A phenylalanine on one of the target's helices is the most distinctive residue of this site, with a methionine, a tryptophan and a loop leucine nearby and several acidic side chains around the edge. The target is holo-[acyl-carrier-protein] synthase from Actinomycetes, and the binder is a nanobody of 118 residues. All structures and outcomes here come from prediction rather than measurement, so real binding may differ.

Target sequence: MNASLLRVGVDMVNIRELANMLETSETTFLDSCWTEAEQTYCAGSVPRLAARWAAKEAAMKALGHGLGEVDPLDIEVQAVEGEAPTLHLRASAAAYAAEAEINSLALSLTHETDFALAFVVALGAGAISESPAQTAVRLAVTDGFPTREPGSTTTPLVTP

Starting nanobody: EVQLVESGGGLVQAGGSLRLSCAASGSISGLSNMRWYRQAPGKQRELVASIRVSGITEYVDSVKGRFTISRDNAENTLYLQMNSLKPEDTAVYYCWDLLAFLRRGRYWGQGTQVTVSS

Here is the predicted structure of the unmutated complex.
Amino acid sequence: MNASLLRVGVDMVNIRELANMLETSETTFLDSCWTEAEQTYCAGSVPRLAARWAAKEAAMKALGHGLGEVDPLDIEVQAVEGEAPTLHLRASAAAYAAEAEINSLALSLTHETDFALAFVVALGAGAISESPAQTAVRLAVTDGFPTREPGSTTTPLVTP
Amino acid sequence: EVQLVESGGGLVQAGGSLRLSCAASGSISGLSNMRWYRQAPGKQRELVASIRVSGITEYVDSVKGRFTISRDNAENTLYLQMNSLKPEDTAVYYCWDLLAFLRRGRYWGQGTQVTVSS
Repeated sequence: MNASLLRVGVDMVNIRELANMLETSETTFLDSCWTEAEQTYCAGSVPRLAARWAAKEAAMKALGHGLGEVDPLDIEVQAVEGEAPTLHLRASAAAYAAEAEINSLALSLTHETDFALAFVVALGAGAISESPAQTAVRLAVTDGFPTREPGSTTTPLVTP
Repeated sequence: EVQLVESGGGLVQAGGSLRLSCAASGSISGLSNMRWYRQAPGKQRELVASIRVSGITEYVDSVKGRFTISRDNAENTLYLQMNSLKPEDTAVYYCWDLLAFLRRGRYWGQGTQVTVSS
């Protein structure tokens, strides 16, 4: 079996704060961070713009490279009616994805009244390397619970 | 605080050249998407040129072939080389940086005046 590198990124955006930034920047912030296709799809909906900003931030976290290295315009959320949204990377973002040997990305978006949230999962070739979150979970399971060896009685997380 | 400071404007005859500079004052960890805008008297501020973190440049049609945007990442300085200047290029020129905007919410400096005489 081939080992795969998993990377994750999550981001949450305050919709009201994003609205304020959009209003105070004329069109500059909008045009610098959302592609024409994204702007057309969102049609002025701040919750939808916030979800896409969250997706870009989550993608940058999954890449391990932030603003100053990655251009938000190089991360595009593509929406097709009746289908789940997807990420398209180009230029600076694609270069970092290639450097990290990332082969595929998955995106999930949601928003509520006050916040938009995005999860990005990236899968790549290479040796298994745990994220900080995966490492923390494994250590909590193995070091904070009874052993899982067959001679031991306890399944850590499912035994009440 | 981070401020962007524009300089290099002035009075020049039509056909002349100017080089504008934009330097960050204060602490900034690098440049991202940077842009030059201009605002003529009584008009809306308009995009002139942009340079993305990848180095990709874009220009409004009225300045293509005459203006060149560039940056020096080591000095955190943005430039606009303006050649073959025309009276319609007369405006206050402003720079803008995405990262500076996100950090402070303030994104317009005082600008630098360019005046092109006939």

Numbering runs sequentially along each chain, without an antibody scheme. The phenylalanine is the target's Phe29, and the starting nanobody meets it with Leu98, Phe101 and Leu102 of CDR3. In CDR1, Asn33 and Arg35 hydrogen-bond to the target's Ser32, while Arg52 of CDR2 forms salt bridges with the target's Asp71 and Asp74. Each trial edits the incumbent, meaning the best design so far.

The first trial is Ser32→Ile in the nanobody's CDR1, and computed binding holds level. The serine has no steady contact, whereas isoleucine rests against the target's Leu67 and Gly68. Elsewhere, the nanobody's Asn33 and Val53 let go of the target's Asp71, and Leu98 leaves Phe29. Gains and losses may cancel, and the starting design remains the incumbent.

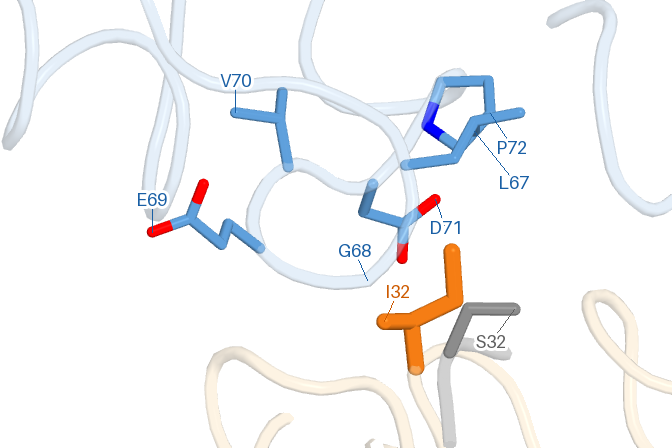
Ser32→Ile beside the target's Leu67 to Pro72, with the old side chain in gray, the new one in orange and target residues in blue. Each close-up shows one of several predicted models, with close polar atoms joined by dashes; some don't hold up in repeat predictions, and the text doesn't count them.

With Met34→Gln, also in CDR1, computed binding goes up. Neither side chain touches the target steadily, but the nanobody's Leu31 gains a backbone-to-backbone hydrogen bond with the target's Gly68, and Leu102 now reaches the target's Leu67. Position 34 usually faces into a nanobody's fold, so the edit may act indirectly on how the loops sit. Gln34 is carried forward.

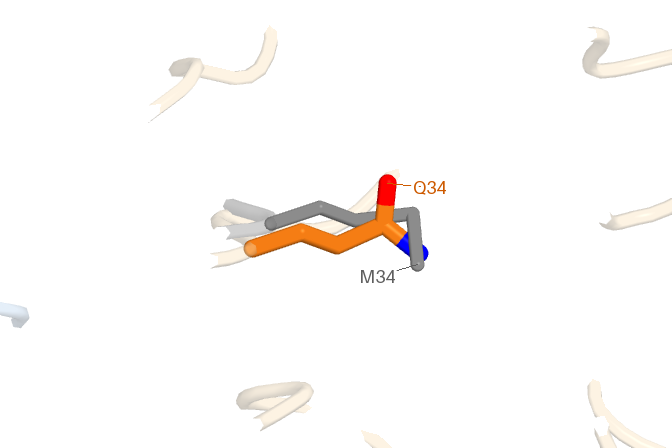
Met34→Gln, with no target residue near enough to draw.

Leu31→Val in CDR1 performs about like the incumbent in silico. The hydrogen bond to the target's Gly68 survives, as is reasonable for a bond made by the main chain. The nanobody's Tyr107 picks up packing against the target's Thr24, to no evident benefit, and Leu31 stays.

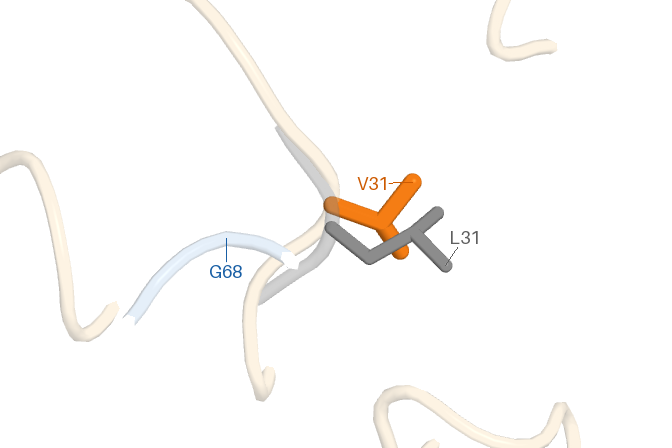
Leu31→Val near the target's Gly68.

Asn33→Ser in CDR1 leaves computed binding essentially unchanged. Asparagine hydrogen-bonds to the target's Asp71 and to the backbone of its Ser32, while the shorter serine holds no steady contact. These bonds seem to add little, perhaps because water serves the same polar groups nearly as well. The edit is not kept.

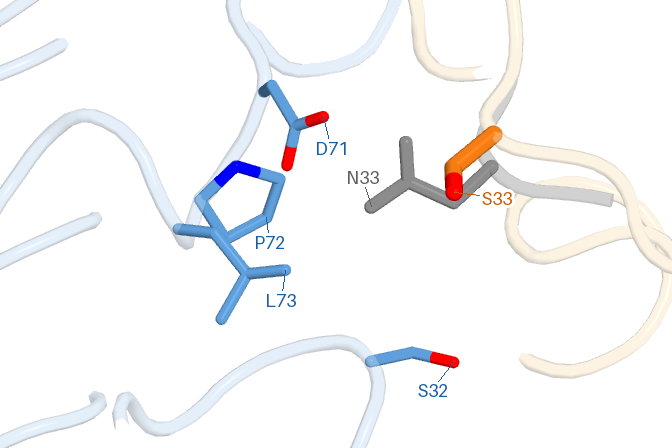
Asn33→Ser with the target's Ser32, Asp71, Pro72 and Leu73.

For Leu31→Asp, the result in silico is a tie with the incumbent. A negative charge replaces a hydrophobic side chain, yet the backbone bond to the target's Gly68 persists and no other contact changes. The incumbent keeps its leucine.

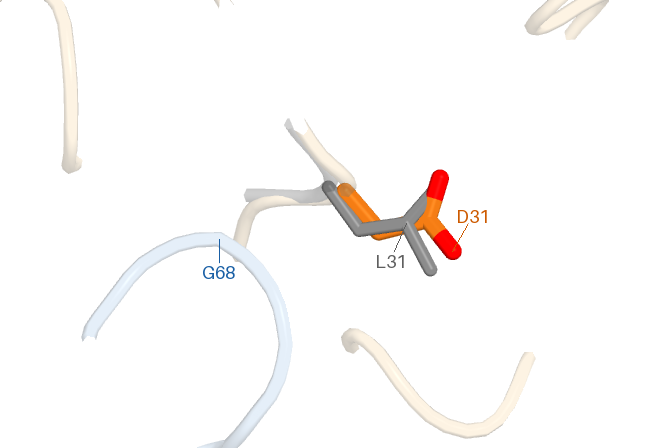
Leu31→Asp near the target's Gly68.

In CDR3, Leu102→Ile makes no real difference to computed binding. Both isomers pack against the target's Phe29, Trp53 and Leu67, and the nanobody's Tyr107 again settles on Thr24. This hydrophobic patch appears to accept either branching pattern at the same volume. Leu102 is retained.

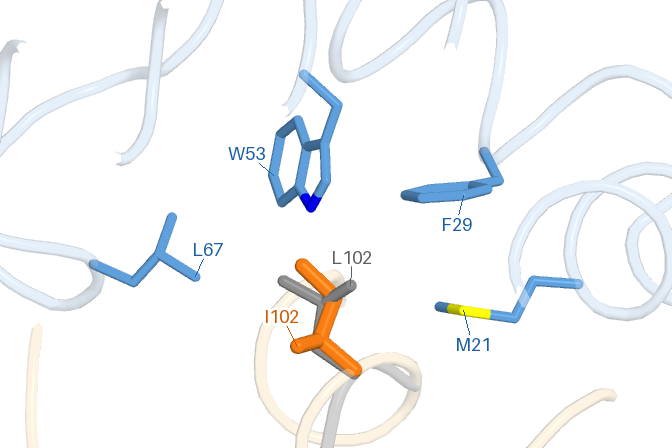
Leu102→Ile among the target's Met21, Phe29, Trp53 and Leu67.

Leu98→Phe, in the same loop, sends computed binding far down. Leucine fits against the target's Phe29, Cys33 and Pro72. With phenylalanine, the prediction finds no reliable placement for the nanobody, so there are no new contacts to compare. A plausible inference is that the space is too tight for a larger, rigid ring. The edit is dropped.

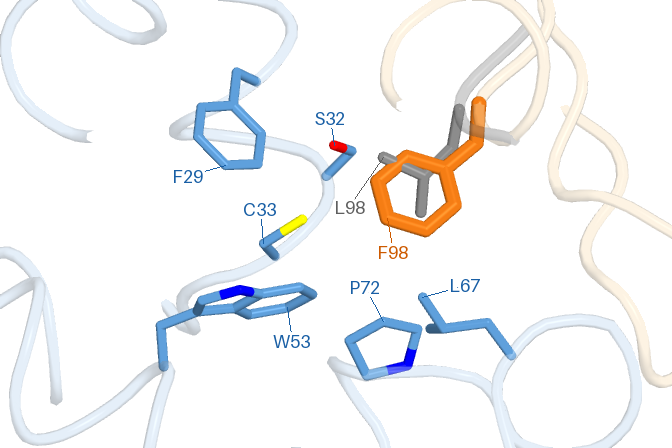
Leu98→Phe with the target's Phe29, Ser32, Cys33, Trp53, Leu67 and Pro72.

Back in CDR1, Leu31→Ile matches the incumbent in silico. Isoleucine branches closer to the main chain than leucine does, but the backbone still bonds to the target's Gly68. The incumbent is unchanged.

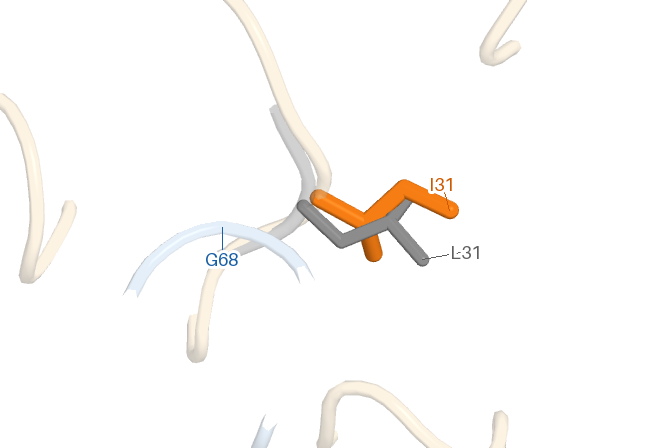
Leu31→Ile near the target's Gly68.

Phe101→Tyr in CDR3 underperforms in silico. Either ring lies against the target's Met21, Ser25 and Phe29, but the hydrogen bond from the nanobody's framework Tyr37 to the target's Thr28 disappears. The added hydroxyl may be awkward in these largely nonpolar surroundings, or may nudge the nanobody along the helix. Phe101 stays.

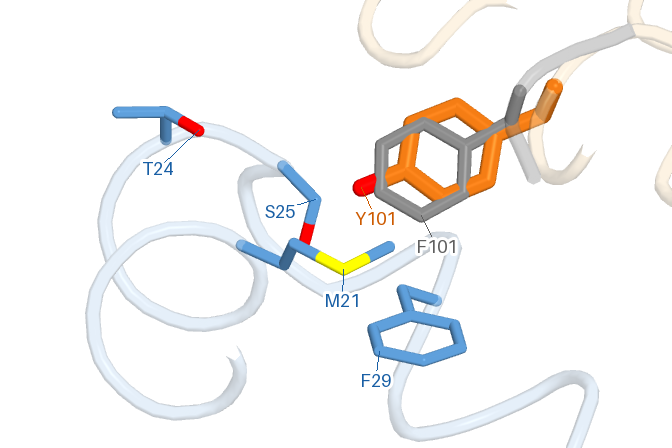
Phe101→Tyr with the target's Met21, Thr24, Ser25 and Phe29.

After Leu31→Lys in CDR1, computed binding is about where it was. The backbone bond to the target's Gly68 holds, although the nanobody's Leu102 loses touch with Leu67. Hydrophobic, acidic and basic side chains all fare alike at position 31, which suggests that its contribution comes through the main chain. Lysine is not adopted.

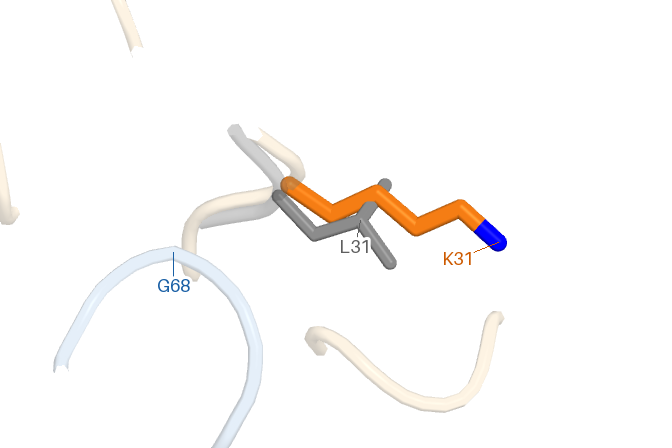
Leu31→Lys near the target's Gly68.

Asn33→Asp in CDR1 runs even with the incumbent in silico. Aspartate hydrogen-bonds to the target's Ser32 but gives up Asp71, a poor partner for another carboxylate. The nanobody's Arg52 takes over bonding to the backbone of that serine and loses its salt bridge to the target's Asp74. This polar network seems able to rearrange at little cost, and Asn33 remains.

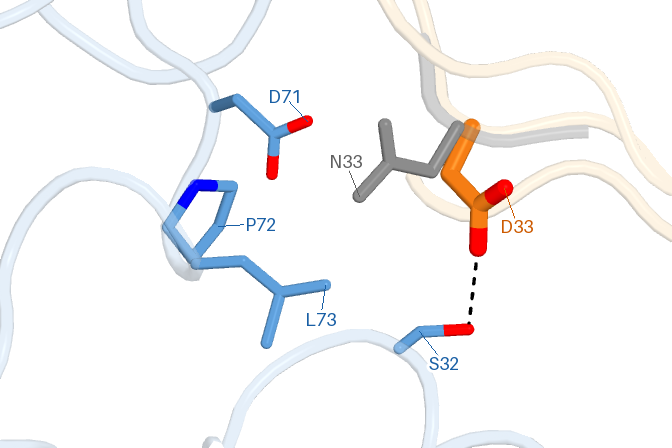
Asn33→Asp with the target's Ser32, Asp71, Pro72 and Leu73.

Gly30→Lys in CDR1 moves computed binding neither up nor down. Glycine only grazes the target's Gly68, whereas lysine packs against it, and the nanobody's Leu102 slips off Leu67. The extra contact brings no net advantage, so the edit is set aside.

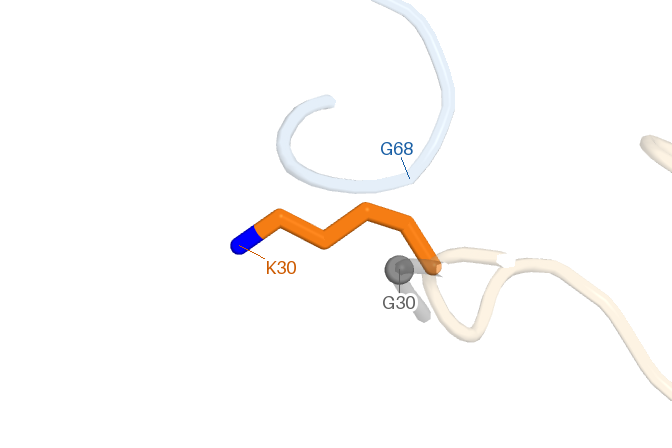
Gly30→Lys near the target's Gly68.

With Asn33→Tyr in CDR1, computed binding goes down. The ring trades asparagine's hydrogen bonds for packing on the target's Ser32 and Leu73. In CDR2, Arg52 gains contact with the target's Asp71, and Val53 with Glu69 and Asp71. However, the nanobody's Leu31 and Tyr37 lose their hydrogen bonds to Gly68 and Thr28, and Leu102 leaves Leu67. Since serine and aspartate are tolerated here, the likelier problem is bulk that shifts the nanobody on the site. Asn33 is kept.

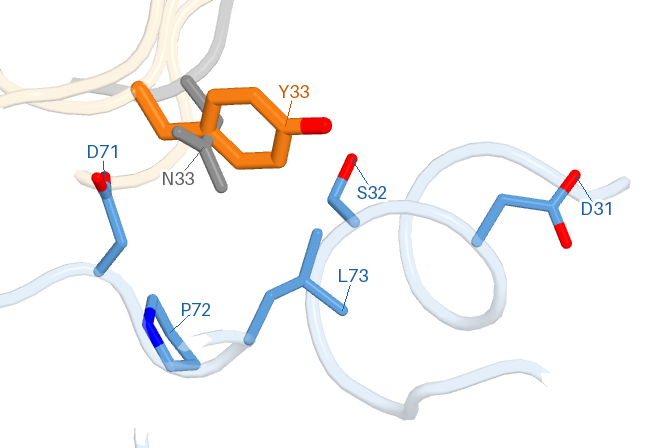
Asn33→Tyr with the target's Asp31, Ser32, Asp71, Pro72 and Leu73.

Trp96→Thr, at the base of CDR3, underperforms the incumbent in silico. The broad indole covers the target's Thr28, Phe29 and Ser32, while threonine merely brushes Thr28. The small side chain probably leaves this face of the helix poorly covered, and tryptophan stays.

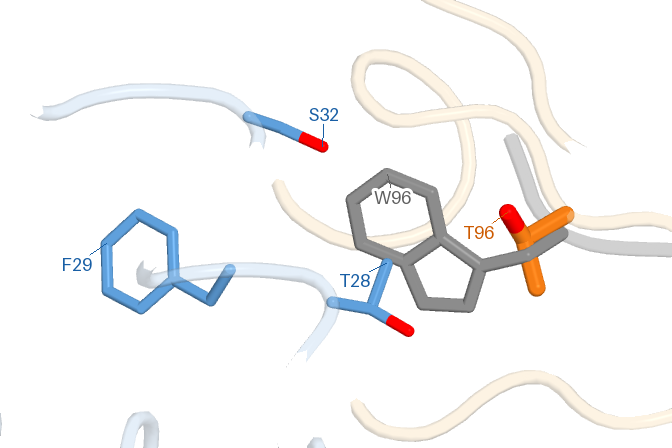
Trp96→Thr with the target's Thr28, Phe29 and Ser32.

Arg106→Val in CDR3 outperforms the incumbent in silico. Neither residue makes a steady contact with the target. Nearby, though, the nanobody's Arg103 gains a hydrogen bond to the backbone of the target's Leu67, and Tyr107 both packs on Thr24 and hydrogen-bonds to it. Valine favors an extended backbone and may steady the loop in a useful shape, although the contacts do not establish this. Val106 joins Gln34 in the incumbent.

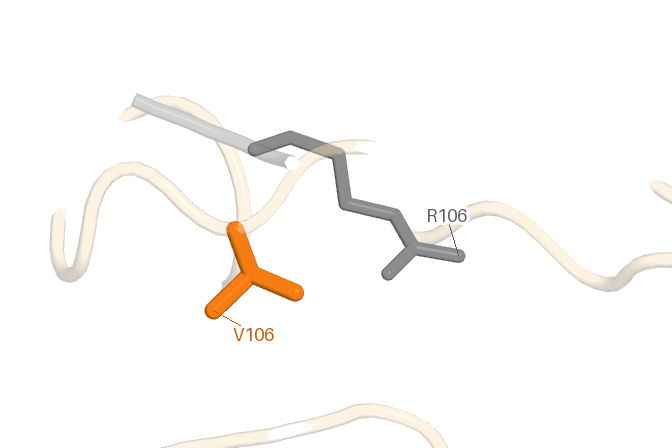
Arg106→Val, with no target residue near enough to draw.

Computed binding goes down with Phe101→Leu in CDR3. Leucine keeps the target's Phe29 but no longer reaches Met21 or Ser25. The nanobody's Tyr37 loses its hydrogen bond to Thr28, framework Arg45 loses a salt bridge to the target's Glu26, and Trp96 leaves Phe29. New contacts, from Arg35 to the target's Ser32 and from Trp96 to Thr28, do not compensate. Taken with the tyrosine result, this suggests that the spot suits a full ring without a polar tip. Phe101 remains.

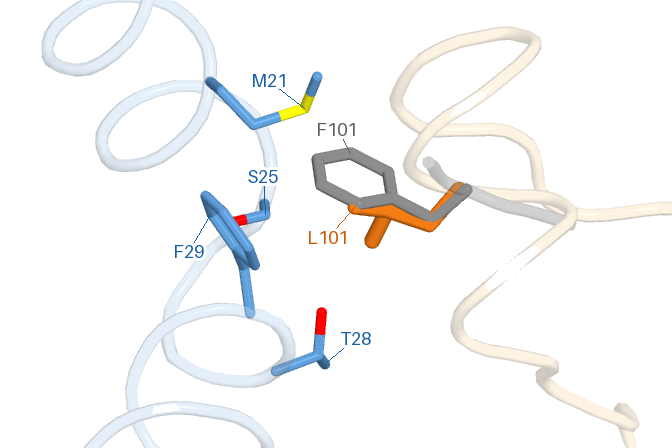
Phe101→Leu with the target's Met21, Ser25, Thr28 and Phe29.

Arg35→Leu in CDR1 underperforms in silico. Arginine lies along the target's Asp31 and hydrogen-bonds to its backbone and to the target's Ser32. Leucine cannot make such bonds and packs on Thr28 instead. The nanobody's Asn33 and Trp96 also lose their contacts with that serine, and Arg52 bonds to its backbone while giving up Asp74. A long hydrogen-bond donor at position 35 appears to help organize this region, so Arg35 stays.

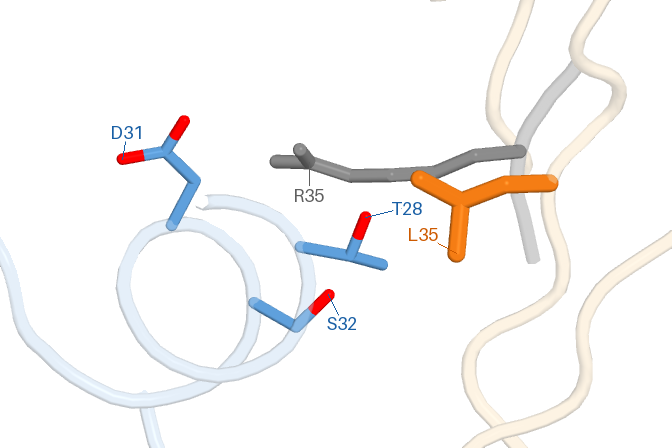
Arg35→Leu with the target's Thr28, Asp31 and Ser32.

The best design overall carries Met34→Gln and Arg106→Val. It far outperforms the starting nanobody in silico, and its interface is predicted with confidence.

Final nanobody: EVQLVESGGGLVQAGGSLRLSCAASGSISGLSNQRWYRQAPGKQRELVASIRVSGITEYVDSVKGRFTISRDNAENTLYLQMNSLKPEDTAVYYCWDLLAFLRRGVYWGQGTQVTVSS

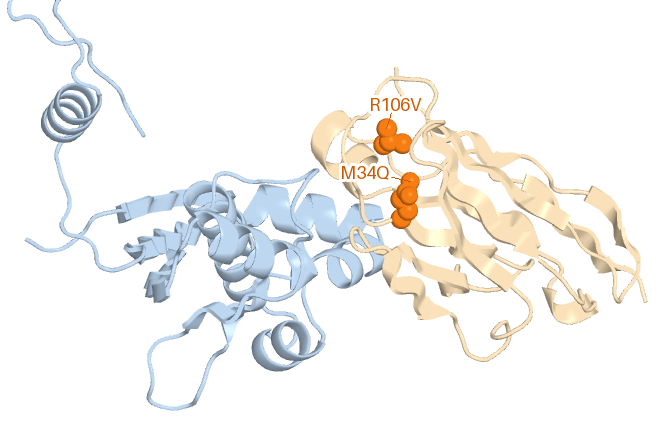
The final complex, with the target in pale blue, the nanobody in pale orange and the side chains that differ from the start as orange spheres.

For this target, the predictions favor a closely fitted hydrophobic CDR3 around the target's Phe29. That means a broad tryptophan at nanobody position 96, leucine at 98, phenylalanine at 101 to reach the target's Met21 and Ser25, and leucine or isoleucine at 102 against its Trp53 and Leu67. Beside this core they favor arginine at 35, bonding to the target's Asp31 and Ser32, and a small polar residue at 33. The modelled interface also includes the nanobody's Tyr37 on Thr28, Arg45 on Glu26, and Arg52 on Asp71 and Asp74, though no edit tests these directly.

Nanobody position 31 accepts varied side chains, and added packing from 30 or 32 brings no predicted gain. Glutamine at 34 and valine at 106 are favored without steadily touching the target, probably through their effect on the loops. The changes that the predictions disfavor are a ring at 98 above all, then a bulky ring at 33, a hydroxyl or a smaller side chain at 101, a small residue at 96, and a hydrophobic replacement for the arginine at 35.